# Mutating an antibody Fv against a Rieske domain protein

The target is a Rieske (2Fe-2S) domain-containing protein from Rhodopirellula sallentina.

Target sequence: MKDSIMSEYENVGKVSDFEENVGRAFSLGDRMVAVFRKGDDWYAIDDMCPHMGASLAEGHVEGTSVMCPWHAWRFCITDGTWEDNPRTKVDCFDVKVENDEVWVRPTPKSEPSDETA

Starting antibody Fv: VH: QVQLLESGGKLVKPGGSLRLSCAASGFTFSEYDMIWIRQAPGKGLEWISYILNNGRKIIYADSLMGRFTISRDNAKNSLYLQMNSLRTEDTAVYYCARLKLTRISRYVYYQPIDHWGQGTLVTVSS VL: DIVMTQSPLSLPVTPGEPASISCRSSQSLVDDIGLSYLEWYLQKPGQSPQLLIYLASKRFSGVPDRFSGSGSGTDFTLKISRVEAEDAGVYYCMQDFRFPFTFGGGTKVEIK

The predicted pose of the binder on its target:
């Protein structure tokens, strides 16, 4: 069934492909996206640590934080904020689960809707 | 147009409490992180507190020693500052301000303070 | 806390002349990806502060190009190439690298 809203999501596998607190990286559109499972909750952020080349999906997860494996910066997987200073953020993405399959919308959800003053 | 309007500033005695409000209009309030900043009369600016757009992350200046509480109600487009155990050194104009999410590279945003309210004067005096 | 020191405290300027304001931080404001967490604000008489420069050198939208910011690490400068009457007020630098975020003491620019 073709639906314009469903065509924006890309399949990244089955729920059973994901381990608790273990990130997985996917090439979606023109970017890399790290996907994380926290029980029944699902989160996605940019996979590229701002230091260029480190995969956040390969980072250590503790609570809702993932630590960059190269530089030890921690990012919140739920909102993309740098844990040391929320004035700096990385992109977040929408994730949904339907029929035991995991879908990610590669359009960042952090883009503000009001660009003018 | 973007507006931030603080209210609730008045004269209070030391040890008292006061709740400030900041009414937001002209933008989608729930998309913006917010801060409180104060300016004592004839003096410079002092950051007080930060709150994430969904209210789930809050940071305070350590100097406030747990006396102030920031909160927001996105349904009412409002930001609040509850101030307890007020001291004479808390006398200031209190500003709310918003942080505008700004893309600085393909992967990173930064949030400058792009809009300040008009301020509300709190005076703590015997 | 990171201490922000501005100089001069007061700067009388003839219209059309350049002005330069210094801001020094007690610690480096540069992160591992090269961003300098330094902002400049102008507070005109009777008004709230307004943003001029963020990330040390980026002009905020609508700010005239006579304003420029430079510097990295611990030493930062705001320059006004030709001061106009509407530029009078108190200029503040602010670091937002580490909590608590802190402001400089201000530089009062007066037009003569």
């Amino acid at each position: 069934m073709k639906d314009s809203i469903m065509s924006e999501y890309e399949n990244v596998g089955k729920v059973s492909d994901f381990e608790e607190n273990v990130g997985r990286a996917f090439s979606l559109g023109d970017r890399m996206v790290a996907v994380f499972r926290k029980g029944d909750d699902w989160y996605a952020i940019d996979d590229m640590c701002p230091h260029m080349g480190a995969s956040l999906a390969e980072g250590h997860v503790e609570g809702t934080s993932v630590m960059c494996p190269w530089h030890a910066w921690r990012f919140c997987i739920t909102d993309g904020t740098w844990e040391d200073n929320p004035r700096t953020k990385v992109d977040c993405f929408d994730v949904k689960v339907e029929n035991d399959e995991v879908w990610v919308r590669p359009t960042p959800k952090s883009e503000p809707s009001d660009e003018t003053a | 147009q973007v507006q931030l309007l603080e209210s609730g500033g008045k004269l209070v005695k030391p040890g008292g409490s006061l709740r400030l409000s900041c009414a937001a209009s002209g933008f989608t309030f729930s998309e913006y992180d917010m801060i409180w900043i104060r300016q004592a009369p004839g003096k410079g600016l002092e950051w007080i507190s930060y709150i994430l757009n969904n209210g789930r992350k809050i940071i305070y200046a350590d100097s406030l020693m747990g006396r102030f509480t920031i909160s927001r109600d996105n349904a009412k487009n409002s930001l609040y500052l509850q101030m307890n155990s007020l001291r004479t050194e808390d006398t200031a104009v209190y500003y709310c301000a918003r942080l505008k999410l700004t893309r600085i590279s393909r992967y990173v945003y930064y949030q400058p303070i792009d809009h300040w309210g008009q301020g509300t004067l709190v005076t703590v005096s015997s | 806390d990171i201490v922000m020191t501005q100089s001069p405290l007061s700067l009388p300027v003839t219209p059309g002349e350049p002005a330069s304001i210094s801001c020094r931080s007690s610690q480096s404001l540069v992160d591992d990806i090269g961003l300098s967490y330094l902002e400049w604000y102008l507070q005109k008489p009777g008004q709230s502060p307004q943003l001029l420069i963020y990330l040390a050198s980026k002009r905020f939208s609508g700010v005239p190009d006579r304003f420029s910011g430079s510097g990295s690490g611990t030493d930062f400068t705001l320059k006004i190439s030709r001061v106009e009457a509407e530029d009078a007020g108190v200029y503040y630098c602010m670091q937002d690298f580490r909590f608590p975020f802190t402001f400089g003491g201000g530089t009062k620019v007066e037009i003569k």

Numbering runs sequentially along each chain. Every structure and change in binding here is computed, not measured.

The starting design sits mainly on target loops. Heavy CDR-H3 runs along target P86 to D91, and both chains surround target R87, which forms salt bridges with light E39 and D96. Light CDR-L1 rests on target P50, H51 and W73. This design is the first baseline, and only an improvement replaces a baseline.

## Heavy Y to K at position 107 and Y to R at position 110

This variant's predicted grip on the target is looser than before. In CDR-H3, Y107 packs against target M48, while Y110 packs and hydrogen-bonds with target R87. The variant has no reliable pose, but losing both rings and bringing positive charge toward R87 are plausible costs.

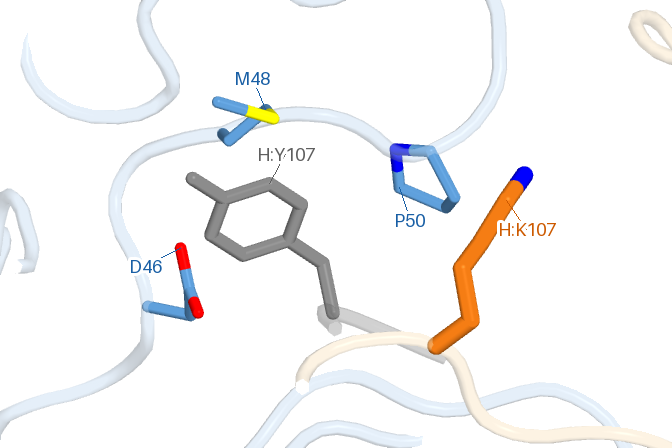
Heavy Y to K at position 107, with the old side chain gray, the new one orange, and target D46, M48 and P50 blue. Only one of the repeated predictions is pictured each time, with dashes for its possible hydrogen bonds; the text counts only contacts that most of the models share.

## Heavy D to L at position 33 and R to Y at position 103

Think of this pair as a predicted downgrade to binding. D33 in CDR-H1 forms a salt bridge with target K89, and R103 in CDR-H3 with target D91 and E111. Neutral replacements cannot make these bridges, though without a dependable pose the cause is uncertain.

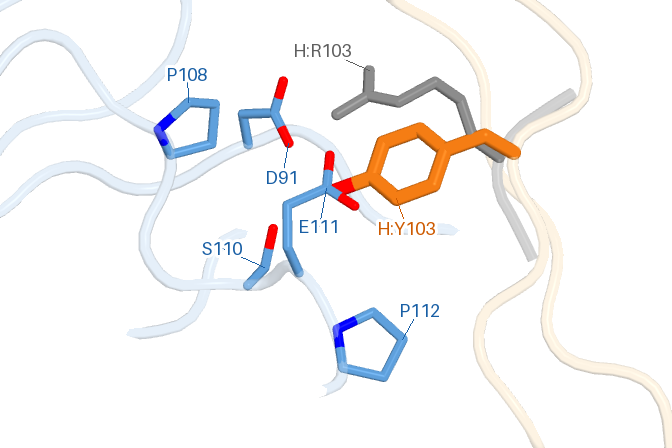
Heavy R to Y at position 103, overlaid on the baseline pose near target D91 and E111.

## Heavy V to P at position 108 and light L to V at position 29

This variant is predicted to bind about as well as the baseline, which stays. Heavy V108 packs against target P50, whereas proline only grazes target K89. Light position 29, in CDR-L1, makes no lasting contact either way. New links from heavy K100 to target D114 and light D32 to target H51 may offset the lost packing.

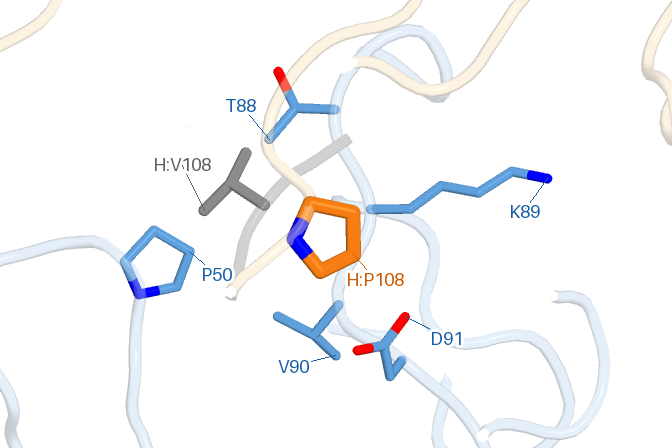
Heavy V to P at position 108, near target P50 and K89.

## Heavy D to W at position 33 and Y to W at position 50

In the modelling, these mutations hurt binding. They replace the acid paired with target K89 and the CDR-H2 ring lying against target P86. No trustworthy pose emerges; two bulky tryptophans may crowd this region.

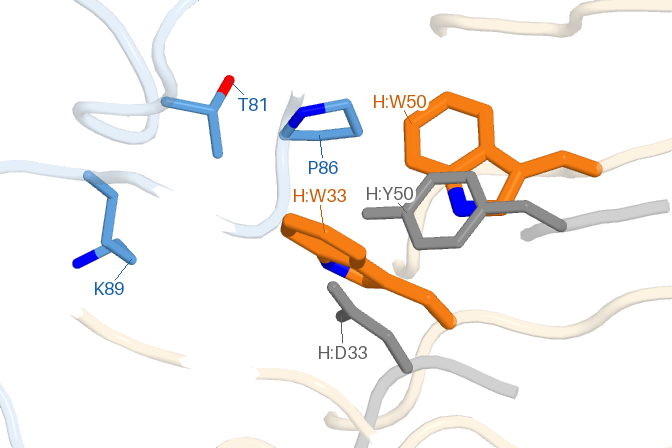
Heavy D to W at position 33 and Y to W at position 50, near target P86 and K89.

## Heavy L to S at position 52 and L to H at position 99

Here the pair lowers predicted binding. L52 in CDR-H2 packs against target D79, and L99 in CDR-H3 against target R87. Polar replacements may provide poorer packing, but the variant's placement is too uncertain to tell.

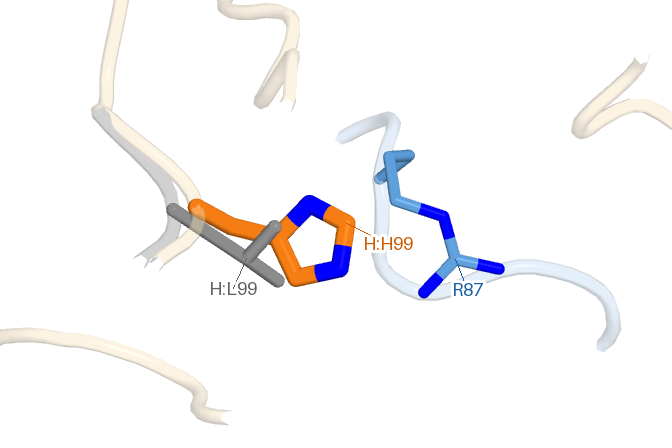
Heavy L to H at position 99, beside target R87.

## Heavy R to Q at position 103 and Y to A at position 110

If tested, this design is expected to come out behind the baseline. Glutamine lacks the charge that pairs R103 with target D91 and E111, and alanine lacks the ring and hydroxyl that Y110 offers target R87. Either loss could matter, and no clear pose separates them.

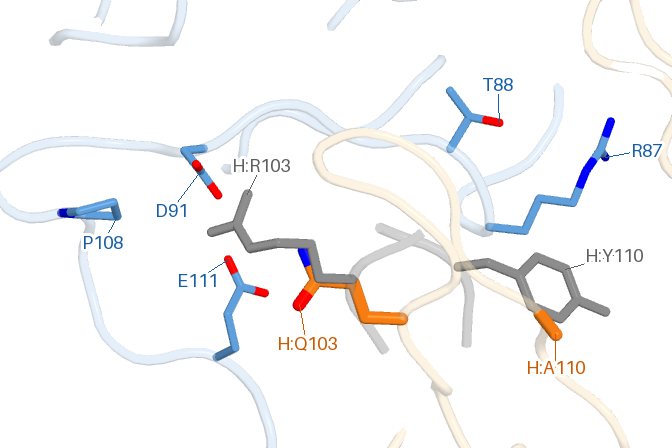
Heavy R to Q at position 103 and Y to A at position 110, near target R87, D91 and E111.

## Heavy Y to K at position 32

The variant's modelled grip is looser than before. Y32 in CDR-H1 only brushes target D114, and the lysine variant finds no settled pose. So faint a contact does not explain the loss; perhaps the ring supports the antibody's own loops.

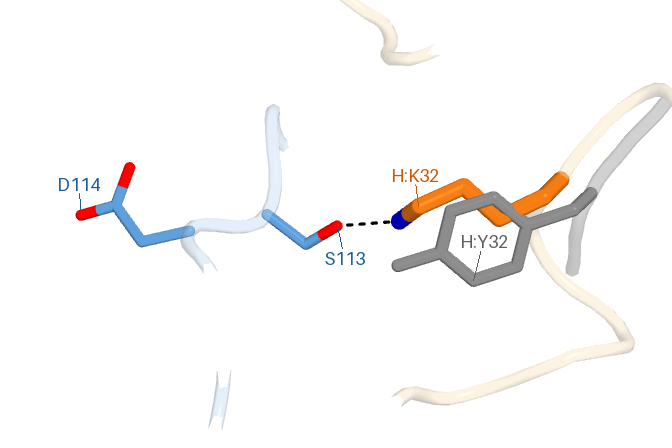
Heavy Y to K at position 32, near target S113 and D114.

## Heavy R to N at position 103 and Y to W at position 109

Think of these mutations as a computed downgrade to binding. Asparagine removes the charge facing target D91 and E111. Y109 in CDR-H3 pairs its backbone with target K89 and hydrogen-bonds to target D91, S110 and E111. Tryptophan may fit poorly there, but the pose is unresolved and neither mutation is isolated.

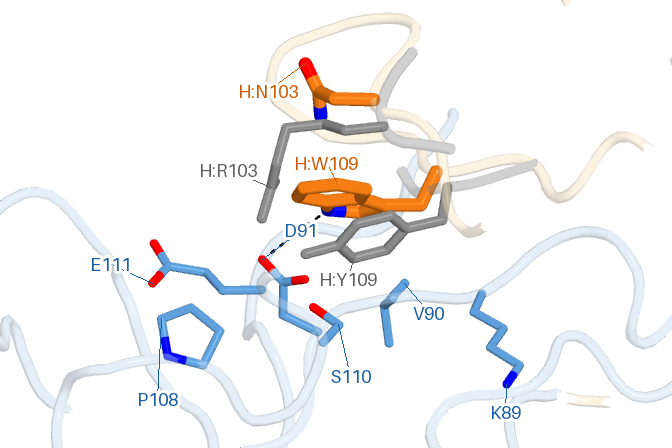
Heavy Y to W at position 109 and R to N at position 103, near target K89, D91 and E111.

## Heavy I to V at position 104 and V to L at position 108

This variant is predicted to bind more avidly than the baseline. Within CDR-H3, position 104 has no steady target contact before or after, while L108 keeps valine's packing against target P50 and also reaches target T88. The longer side chain may fill this space better, though the mutations come together and CDR-H2 contacts also shift, with K57 losing target D79 and T81. Both mutations enter the baseline.

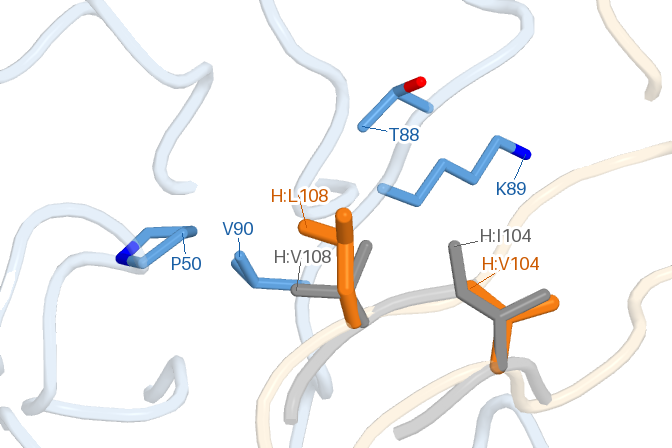
Heavy V to L at position 108 and I to V at position 104, with target P50 and T88.

## Light Y to R at position 37

In the calculation, this mutation hurts binding severely. Y37 in CDR-L1 hydrogen-bonds to target T88, and the arginine variant cannot be placed reliably. It probably forfeits that bond while putting positive charge near target R87.

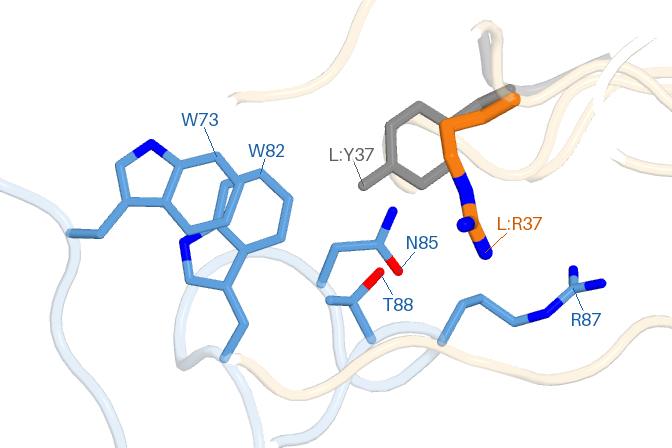
Light Y to R at position 37, overlaid on the baseline pose near target W73, R87 and T88.

## Light F to Y at position 101

Here the mutation raises predicted binding. F101 in CDR-L3 packs against target R87. Tyrosine keeps that packing and adds a hydrogen bond to target N85, so its hydroxyl is the likely source of the gain. Heavy L52 and K57 also recover contacts with target D79 and T81, respectively. Light Y101 joins the baseline.

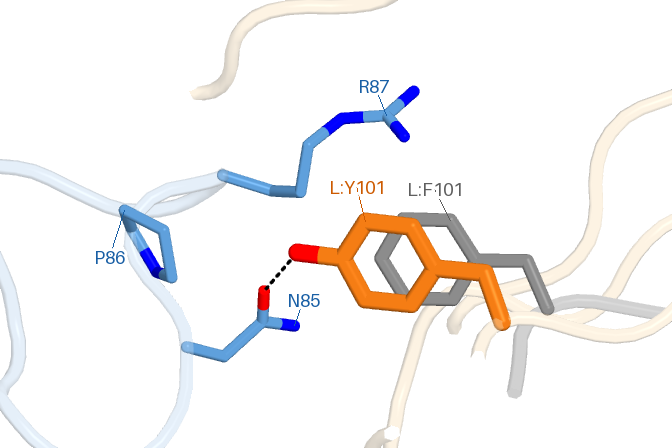
Light F to Y at position 101, beside target N85, P86 and R87.

## Heavy L to M at position 101 and light D to Q at position 96

If tested, this design is expected to trail the baseline. Heavy M101 in CDR-H3 packs against target K89 and P112, where leucine met target S110. Light Q96 in CDR-L3 makes backbone hydrogen bonds with target N85 and R87, but loses aspartate's salt bridge and packing with R87. Heavy L99 and Y110 also lose contacts with R87, suggesting that its surroundings have loosened.

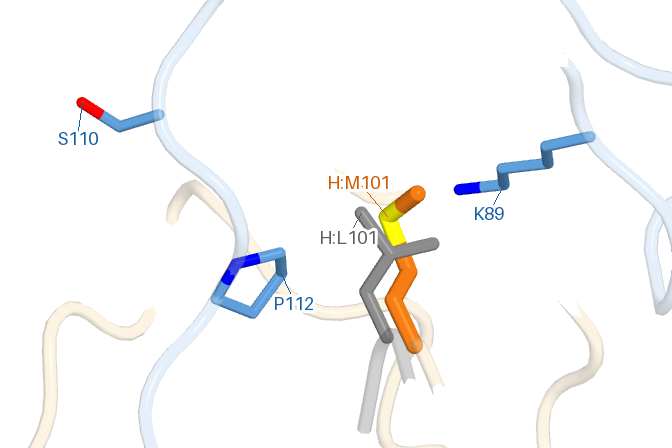
Heavy L to M at position 101, near target K89, S110 and P112.

## Heavy E to D at position 31

The variant's predicted grip is no tighter or looser than before, so the baseline stays. E31 in CDR-H1 hydrogen-bonds to target S113, while the shorter aspartate packs against target P112 instead. Those hydrogen bonds appear replaceable.

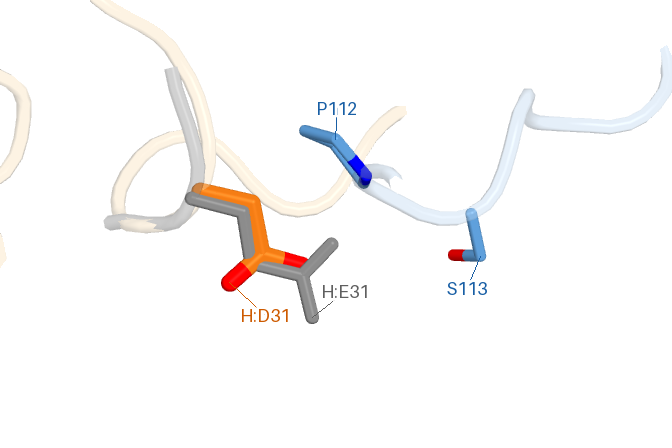
Heavy E to D at position 31, near target P112 and S113.

## Heavy T to L at position 28 and R to K at position 103

Think of this pair as neutral for predicted binding; neither mutation is kept. Position 28 in CDR-H1 only skims target S113 either way. K103 remains near the like-charged target R31 and loses arginine's salt bridge with target D91. That bridge seems dispensable here, although positive charge in this otherwise acidic neighborhood may still help.

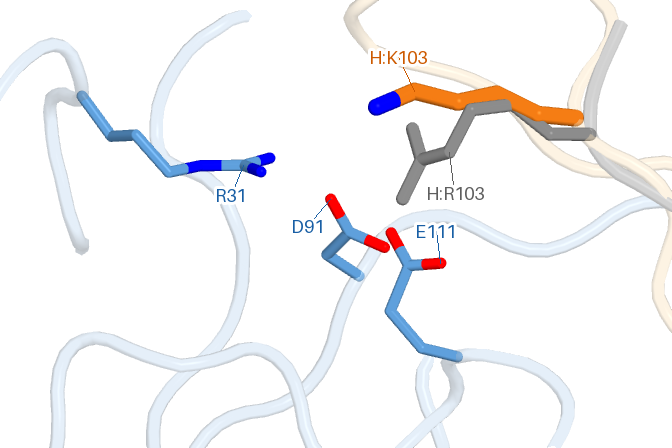
Heavy R to K at position 103, near target R31, D91 and E111.

## Light D to R at position 31 and Y to F at position 101

This variant is predicted to bind less avidly than the baseline. Light R31 in CDR-L1 keeps aspartate's packing against target W73, and adds packing with target W82 and a salt bridge with target D84. However, F101 gives up the hydrogen bond to target N85, and light I33 loses target P50 and W73. These losses apparently outweigh the new contacts.

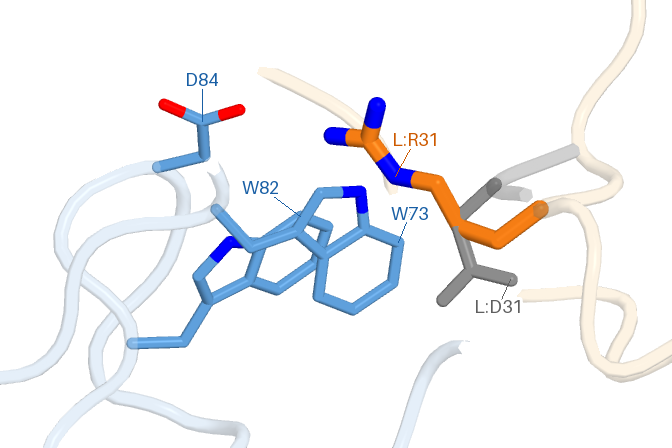
Light D to R at position 31, near target W73, W82 and D84.

## Light D to Q at position 96

On its own, this mutation sharply hurts computed binding, and no convincing pose remains. Glutamine cannot reproduce the salt bridge to target R87. Both designs carrying it fall behind, suggesting that the acid matters; the milder loss alongside heavy M101 hints that methionine partly compensates.

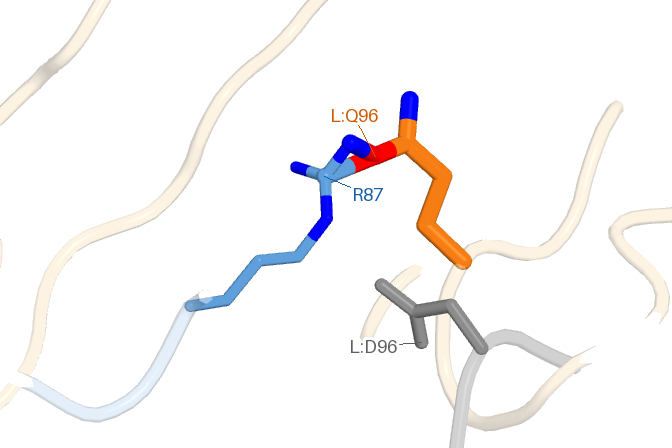
Light D to Q at position 96, beside target R87.

## Heavy K to R at position 57 and Y to L at position 109

Here the pair raises predicted binding. In CDR-H2, K57 has salt bridges with target D79 and E83 and a hydrogen bond to target T81; R57 instead hydrogen-bonds to the E83 backbone. L109 keeps the backbone pairing with target K89 and packs against K89 and D91, giving up tyrosine's hydrogen bond to D91. Heavy D33 also loses its bridge to K89. Better nonpolar packing may repay these losses, but neither mutation can be credited alone. Both are kept.

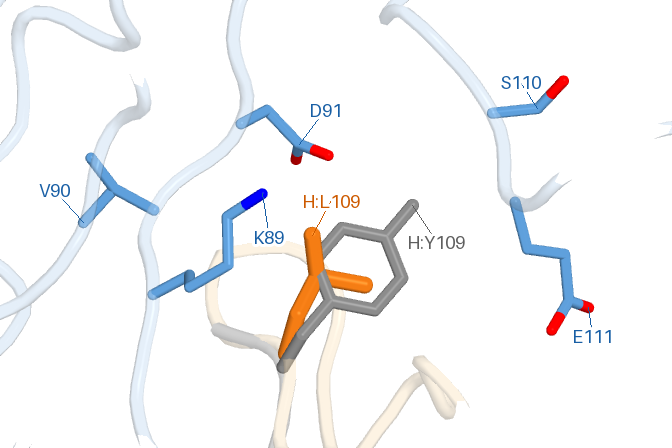
Heavy Y to L at position 109, near target K89, D91 and S110.

## The final design and what the target favors

The best design carries heavy R57, V104, L108 and L109, plus light Y101. Its predicted binding is far better than the starting design's, with moderate confidence in the modelled interface.

Final sequence: VH: QVQLLESGGKLVKPGGSLRLSCAASGFTFSEYDMIWIRQAPGKGLEWISYILNNGRRIIYADSLMGRFTISRDNAKNSLYLQMNSLRTEDTAVYYCARLKLTRVSRYLLYQPIDHWGQGTLVTVSS VL: DIVMTQSPLSLPVTPGEPASISCRSSQSLVDDIGLSYLEWYLQKPGQSPQLLIYLASKRFSGVPDRFSGSGSGTDFTLKISRVEAEDAGVYYCMQDFRFPYTFGGGTKVEIK

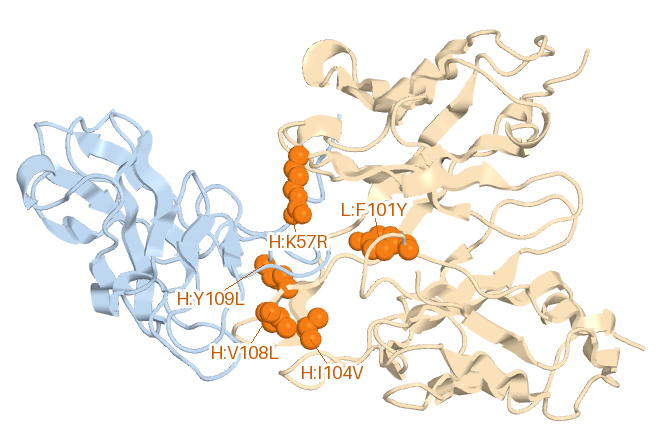
The final complex, with the target pale blue, the antibody pale orange and the mutated side chains as orange spheres.

The predictions favor a binder built around target P86 to K89. Target R87 is met by acids at light 39 and 96, leucine at heavy 99, tyrosine at heavy 110 and the backbone of heavy Q111. The best-supported choices, each isolated by a single mutation, are on the light chain: aspartate at 96, tyrosine at 37 for target T88, and tyrosine at 101 for target N85 and R87.

Less certainly, the predictions favor leucine at heavy 108 against target P50 and T88, and at heavy 109 against target K89 and D91. Heavy 103 tolerates arginine or lysine, and heavy 31 either acid.

They disfavor neutralizing light D96 and replacing light Y37 or heavy Y32 with the positive residues tried. Designs that remove heavy Y110, replace heavy D33 or neutralize heavy 103 also fare worse, though always alongside another mutation.